Nanobody mutations against an Archaeoglobales YcfA family protein

The starting design was a 114-residue nanobody, modelled with all three CDR loops against a helix-and-loop surface of a YcfA family protein from Archaeoglobales. Every structure here was computed, and every change in binding is a prediction rather than a measurement. Residues are numbered sequentially along each chain, not by an antibody scheme.

Target sequence: MSKTLKANKVRKALVKKGFKEKKSRHLKFTLHINGKKQRIWTVMSHSRKDIPIWLQKRMMKQLKFEAEEDFYNFVECPMSYEDYVSYLEKRGYL

Starting nanobody: QVQLVESGGGLVQAEGSLRLSCLVSGDVSNILSMGWYRQAPGKQREFVARIWDDDTTRYADSVRGRFTISKDNSKKTLYLQMGSLQPEDTAVYYCRLGSGGYYWGQGTQVTVSS

Predicted starting complex, target first:
């Protein structure tokens, strides 16, 4: 399913799911668990209000999602921080 | 209607090799990832390998270095090259596709004799 997503919605979801934002040439979000930086990160543009489909697909892969529905559950809920961490642990990404 | 059809399974001697194929047919859009899972008798289905649409790959520890996942987008086909096969690799191997949601194939039997 293709859909337009607002950048602020995705930024808020990332922060709620344990990602820390760092500004550089792009906005970089890196997952932290118990204060420890993980090797899971994604990037977004400073200037875009909407995230186009091609960037959504890139983010899906960076966040280790295997189907599009996982990403939308991450952004829209019901996936919580604990659900995301469990998802990653069960698949050996952590 | 999307269908995943696995092939290439069979009986092979220990230390042998097999190549599995998974043909994706039907109307599927936005394939994000494809992968292989396996289920040995009396065990739970377990992850083997995955490839994303950008060719990023991931392997279960038990097969890393022995198995290679690949795909051919023009043929809509996923592959698993299995080398250095051991009796413990005996299982039904399933193809799984991730797009808007998830799809499974019906599986192909791999039997490794000692």
């Amino acid at each position: 399913m293709s859909k337009t997503l607002k950048a602020n919605k995705v930024r808020k979801a990332l922060v709620k799911k344990g990602f820390k934002e760092k500004k550089s040439r792009h906005l970089k979000f890196t997952l932290h668990i118990n204060g420890k930086k993980q090797r899971i990160w994604t990037v977004m543009s400073h200037s875009r209000k909407d995230i186009p489909i091609w960037l959504q697909k890139r983010m899906m892969k960076q966040l280790k999602f295997e189907a599009e529905e996982d990403f939308y559950n991450f952004v829209e809920c019901p996936m919580s921080y604990e659900d995301y961490v469990s998802y990653l642990e069960k698949r050996g990404y952590l | 209607q999307v269908q995943l059809v696995e092939s290439g399974g069979g009986l092979v001697q220990a230390e042998g090799s097999l190549r599995l194929s998974c043909l994706v047919s039907g109307d599927v859009s936005n394939i994000l990832s494809m992968g292989w899972y396996r289920q040995a008798p009396g065990k739970q289905r377990e992850f083997v390998a995955r490839i994303w649409d950008d060719d990023t790959t991931r392997y279960a520890d038990s097969v890393r270095g022995r198995f290679t996942i690949s795909k051919d987008n023009s043929k809509k086909t996923l592959y698993l090259q299995m080398g250095s096969l051991q009796p413990e690799d005996t299982a039904v191997y399933y193809c799984r596709l991730g797009s808007g949601g998830y799809y499974w194939g019906q599986g192909t039997q791999v039997t490794v004799s000692s």

In CDR1, Leu32 lay against target Met60, Lys61, Glu66 and Ala67, and Ser33 hydrogen-bonded to the Glu66 backbone. In CDR2, Arg50 formed a salt bridge with target Glu66, Asp53 paired with Lys57 and Lys61, Trp52 rested on Lys61 and Tyr93, and Arg58 reached Arg91 through Tyr93. In CDR3, Ser99 and Gly100 made backbone hydrogen bonds with target Glu68 and Glu69, while Tyr102 covered Glu66, Ala67 and Asp70.

The first candidate combined aspartate 53 to asparagine with glycine 100 to proline, and its predicted affinity declined. No reliable pose emerged. Asparagine lacks the charge that paired with target Lys57 and Lys61, and proline has no backbone NH to donate near Glu69, so either could have been responsible.

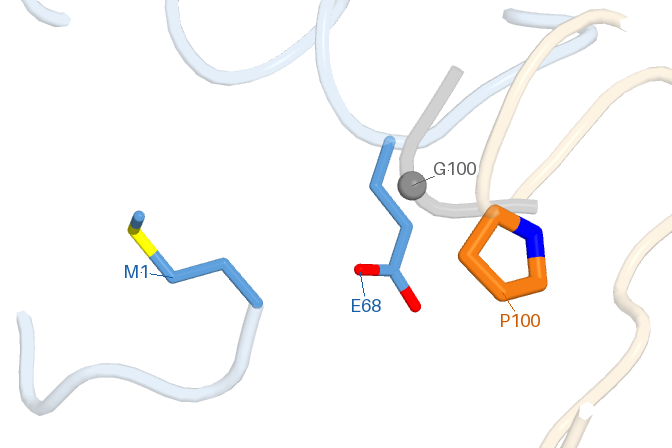
Glycine 100 to proline, laid onto the earlier pose near target Met1 and Glu68, with the old side chain gray, the new one orange and target residues blue. Dashes in these pictures mark polar contacts in a single prediction; the text counts only contacts that most of the models share.

With arginine 58 to histidine, predicted binding improved. The residue stayed against target Gly92 and Tyr93, while its hydrogen bond moved from the backbone of Arg91 to that of Gly92. Binder Arg50 also gained a hydrogen bond to Tyr93, though Trp52 lost one to the Phe65 backbone. A compact, mostly neutral ring may suit the neighbourhood of Arg91 better than another positive charge. This became the running best.

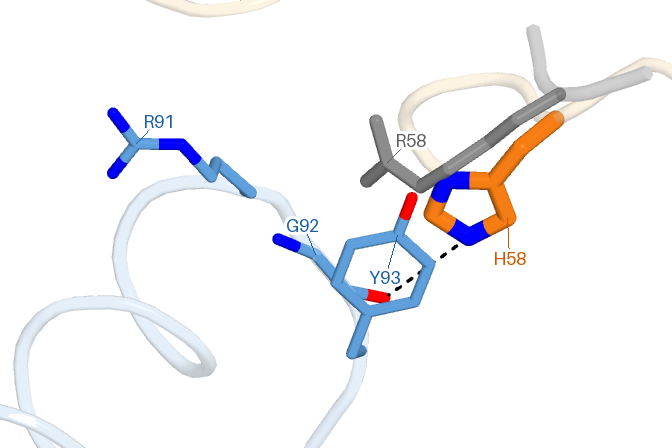
Arginine 58 to histidine beside target Arg91, Gly92 and Tyr93.

When glycine 98 to glutamate was put into CDR3, computed affinity fell sharply, and the complex could not be modelled with confidence. The glycine had only grazed target Glu66 and Ala67. An acidic side chain there probably met both crowding and like charge.

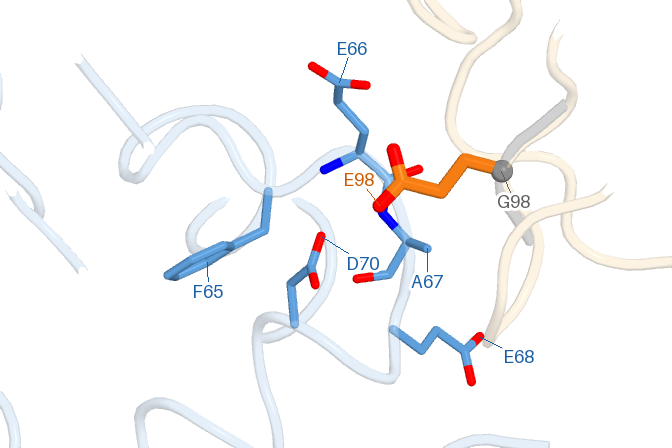
Glycine 98 to glutamate, laid onto the earlier pose near target Glu66, Ala67 and Asp70.

Tyrosine 102 to isoleucine made predicted binding much weaker, again without a dependable pose. The tyrosine had spread across target Glu66, Ala67 and Asp70 and hydrogen-bonded to Asp70. A shorter, branched side chain likely could not replace that flat cover.

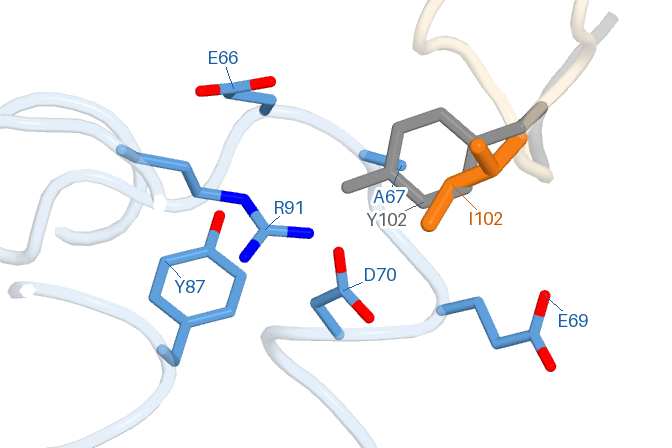
Tyrosine 102 to isoleucine near target Glu66, Ala67 and Asp70.

For the candidate pairing arginine 50 to tyrosine with glycine 100 to tyrosine, modelled affinity improved greatly. Tyr50 kept contact with target Glu66, giving up the salt bridge and the bond to Tyr93 but removing a positive charge close to Arg91. Binder Tyr37, in the framework, now hydrogen-bonded to that arginine. Tyr100 made backbone bonds with both target Glu68 and Glu69 and leaned on Glu69 and Tyr72. Relieved repulsion and added packing were both plausible, and neither mutation could be credited alone. Both joined His58 in the running best.

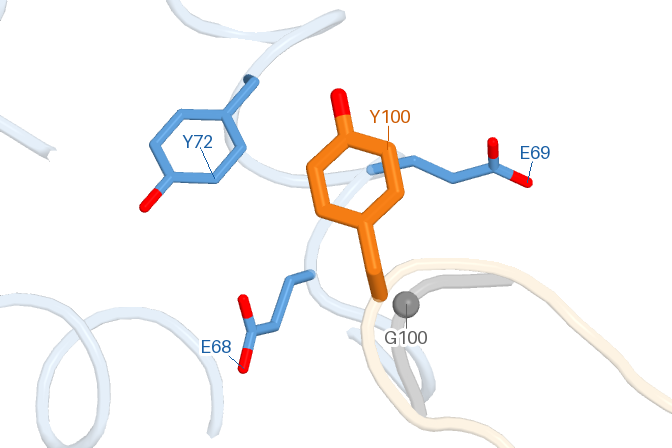
Glycine 100 to tyrosine beside target Glu68, Glu69 and Tyr72.

With tyrosine 100 to glutamate, predicted binding weakened. The backbone bond to target Glu69 survived, but the one to Glu68 and the packing on Glu69 and Tyr72 did not. The mutation also put a negative charge beside two target glutamates, a likely source of repulsion.

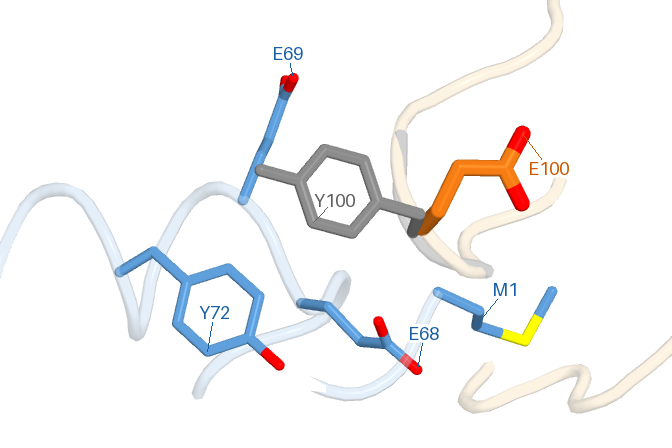
Tyrosine 100 to glutamate near target Glu68, Glu69 and Tyr72.

When serine 33 to tyrosine was introduced in CDR1, expected affinity fell steeply, and no trustworthy pose was found. The serine had sat directly against target Glu66, bonded to its backbone, where there was probably no room for a ring.

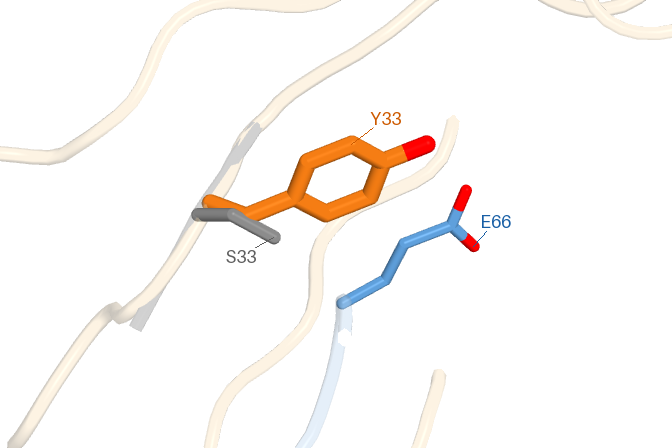
Serine 33 to tyrosine beside target Glu66.

Aspartate 54 to threonine made computed binding far weaker and left the pose uncertain. This CDR2 aspartate had only brushed target Lys61, so its contacts did not explain the loss. Its charge or its influence on the loop's shape may have mattered.

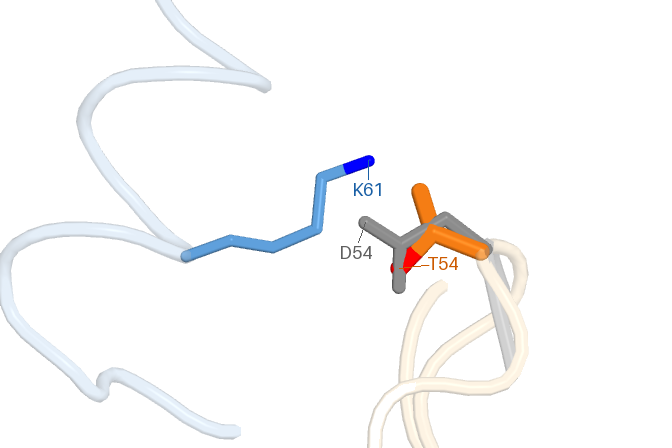
Aspartate 54 to threonine, laid onto the earlier pose near target Lys61.

For the glycine 98 to arginine candidate, predicted affinity declined sharply, with no convincing pose. A positive charge might seem suited to nearby target Glu66, yet it fared as badly as glutamate had. That pointed to a lack of space beside Glu66 and Ala67, or a need for glycine's backbone flexibility.

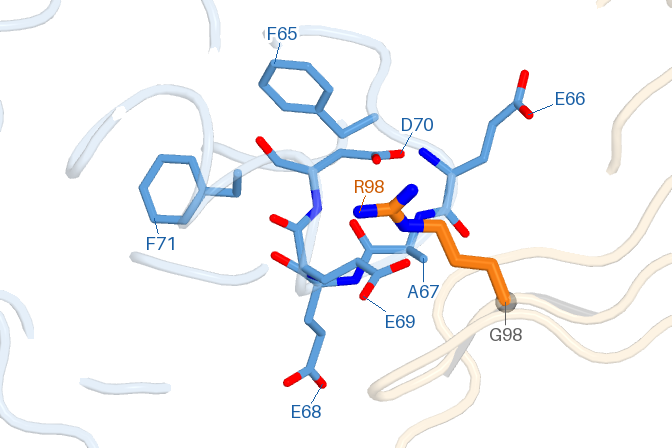
Glycine 98 to arginine, laid onto the earlier pose near target Glu66, Ala67 and Asp70.

With histidine 58 to phenylalanine, modelled binding weakened greatly. In the running best, the histidine had been hydrogen-bonded to the backbone of target Arg91. Phenylalanine nestled against Arg91, Gly92 and Tyr93 but could not make that bond, which suggested that packing alone was insufficient.

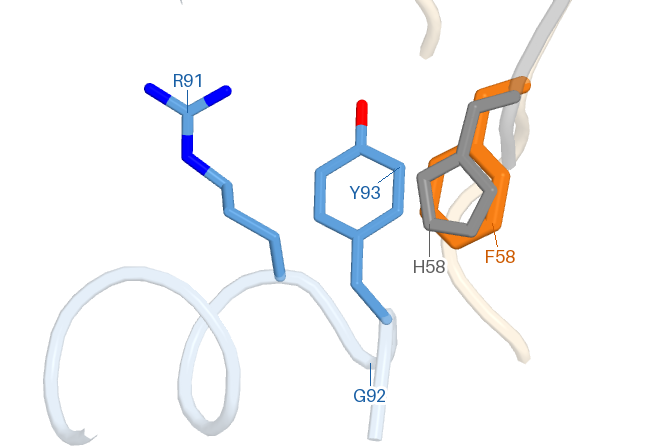
Histidine 58 to phenylalanine beside target Arg91, Gly92 and Tyr93.

When histidine 58 to tyrosine was tried, predicted affinity also fell steeply. The tyrosine stayed on target Tyr93 but hydrogen-bonded to Lys64 instead of the Arg91 backbone, and binder Trp52 lost its bond to the Phe65 backbone. The position seemed to favor a compact donor able to reach the backbone at Arg91 or Gly92.

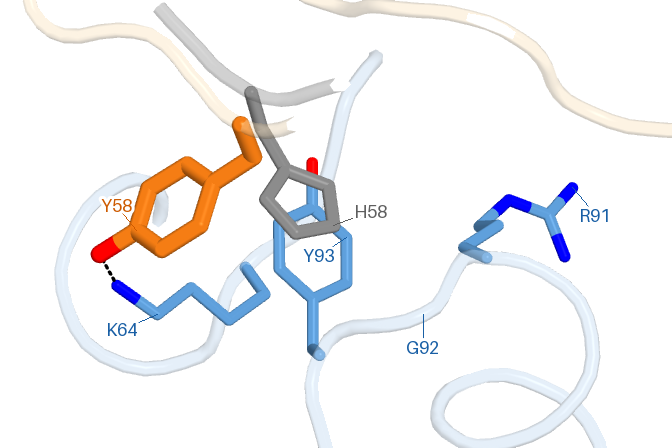
Histidine 58 to tyrosine among target Lys64, Arg91, Gly92 and Tyr93.

Asparagine 30 to leucine made expected binding much weaker. This CDR1 position exchanged a hydrogen bond to target Lys57 for nonpolar contact with Glu68. Binder Asp53 lost its salt bridge to Lys61, which paired with Asp54 instead. A purely nonpolar side chain may have fitted poorly between the charged residues and unsettled its neighbours.

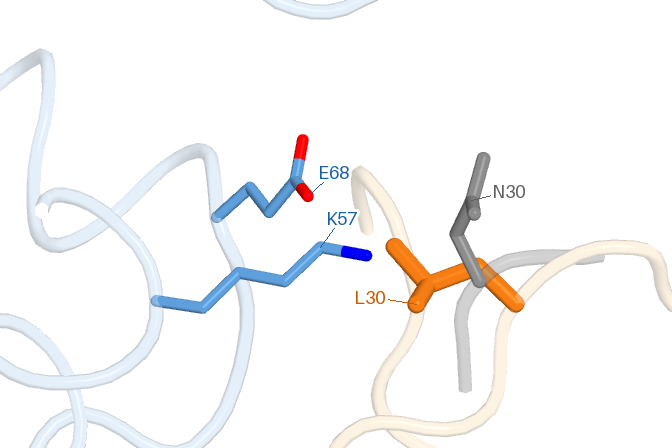
Asparagine 30 to leucine near target Lys57 and Glu68.

For the tyrosine 50 to valine candidate, computed affinity improved greatly. Valine touched target Glu66 as tyrosine had, and binder His58 lost some packing on Arg91, so the contacts did not account for the gain. A small, neutral side chain may have eased crowding without restoring the original arginine's charge near target Arg91. Val50 was carried forward with His58 and Tyr100.

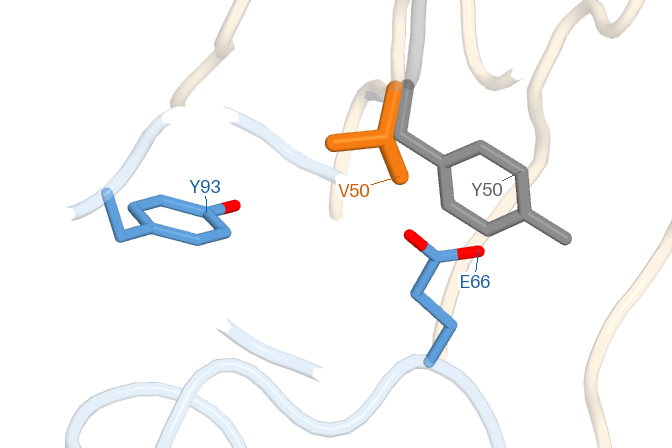
Tyrosine 50 to valine near target Glu66 and Tyr93.

With tyrosine 100 to lysine, predicted binding held about steady, and the running best was unchanged. Like glutamate, lysine kept only the backbone bond to target Glu69, while binder Tyr102 added contact with that residue. The ring therefore appeared dispensable. Positive charge near the target's glutamates may have offset the lost packing, as negative charge could not.

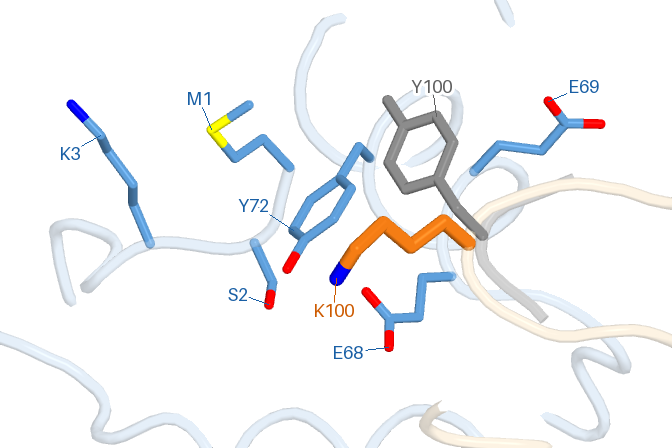
Tyrosine 100 to lysine near target Glu68, Glu69 and Tyr72.

When asparagine 30 to tyrosine and tyrosine 102 to phenylalanine went in together, modelled affinity roughly held, and neither was kept. Asn30 by then only skimmed target Lys57 and Glu68, whereas Tyr30 rested on both. Phe102 still covered target Glu66, Ala67 and Asp70 without the hydrogen bond to Asp70. This suggested that the ring mattered more than its hydroxyl, although one mutation could have masked the other.

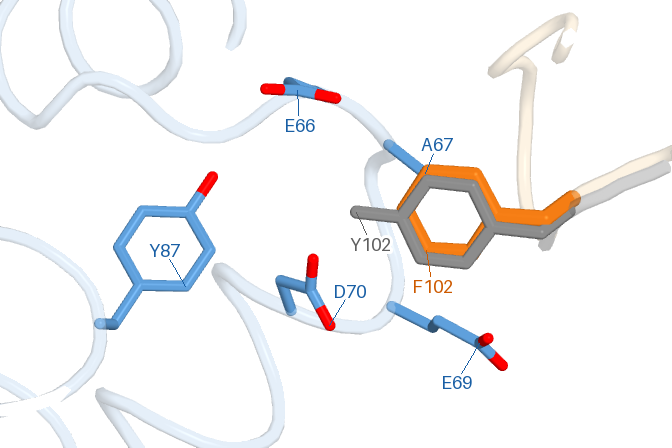
Tyrosine 102 to phenylalanine beside target Glu66, Ala67 and Asp70.

Tyrosine 102 to lysine made predicted binding weaker. The lysine traded contact with target Glu66, Ala67 and Asp70 for a hydrogen bond involving the backbone at Glu69. The pose shifted, taking binder Leu32 off Lys61, Glu66 and Ala67 and onto Lys57. Complementary charge apparently could not substitute for an aromatic ring here.

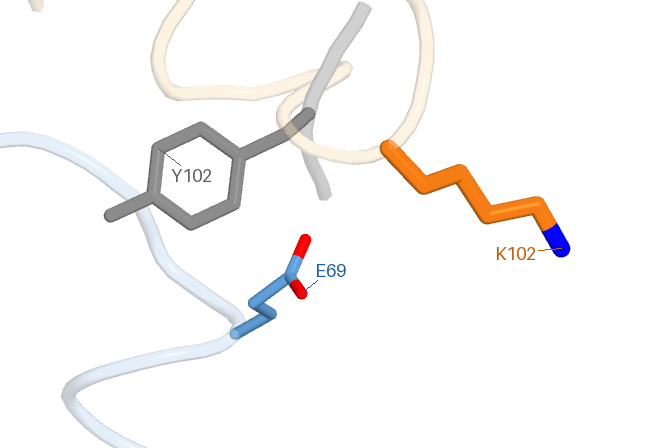
Tyrosine 102 to lysine near target Glu69, with the old binder laid onto the new pose.

The best design overall carried arginine 50 to valine, arginine 58 to histidine and glycine 100 to tyrosine. It was predicted to bind far better than the start, with a confidently modelled interface.

Final nanobody: QVQLVESGGGLVQAEGSLRLSCLVSGDVSNILSMGWYRQAPGKQREFVAVIWDDDTTHYADSVRGRFTISKDNSKKTLYLQMGSLQPEDTAVYYCRLGSYGYYWGQGTQVTVSS

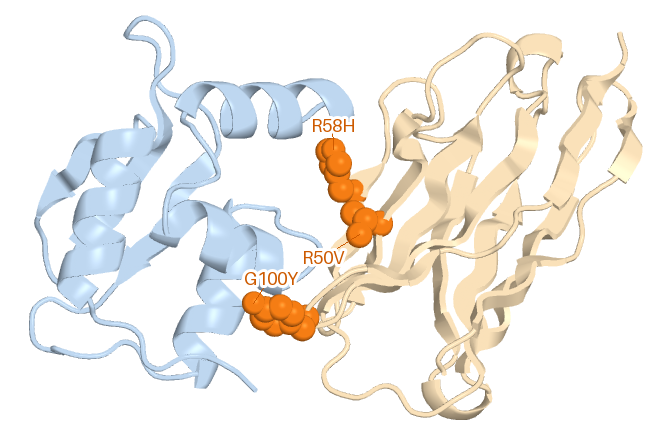
The final complex, with the target pale blue, the binder pale orange and the side chains that differ from the start as orange spheres.

The predictions favored a binder built around target Glu66, which was touched by Leu32, Ser33, Val50 and Tyr102, hydrogen-bonded by Tyr37 and salt-bridged by Arg96. Around it, they favored a small, neutral residue at binder position 50, serine at 33, glycine at 98 and an aromatic ring at 102. On one flank, Trp52 and Asp53 held target Lys61, with Asp54 best retained, and histidine at 58 supplied a compact donor to the Arg91 backbone. On the other, binder positions 99 and 100 bonded to the backbone of target Glu68 and Glu69, with tyrosine or lysine equally acceptable at 100. The models argued against bulk at 33 or 98, phenylalanine or tyrosine at 58, leucine at 30, negative charge at 100 and loss of the ring at 102.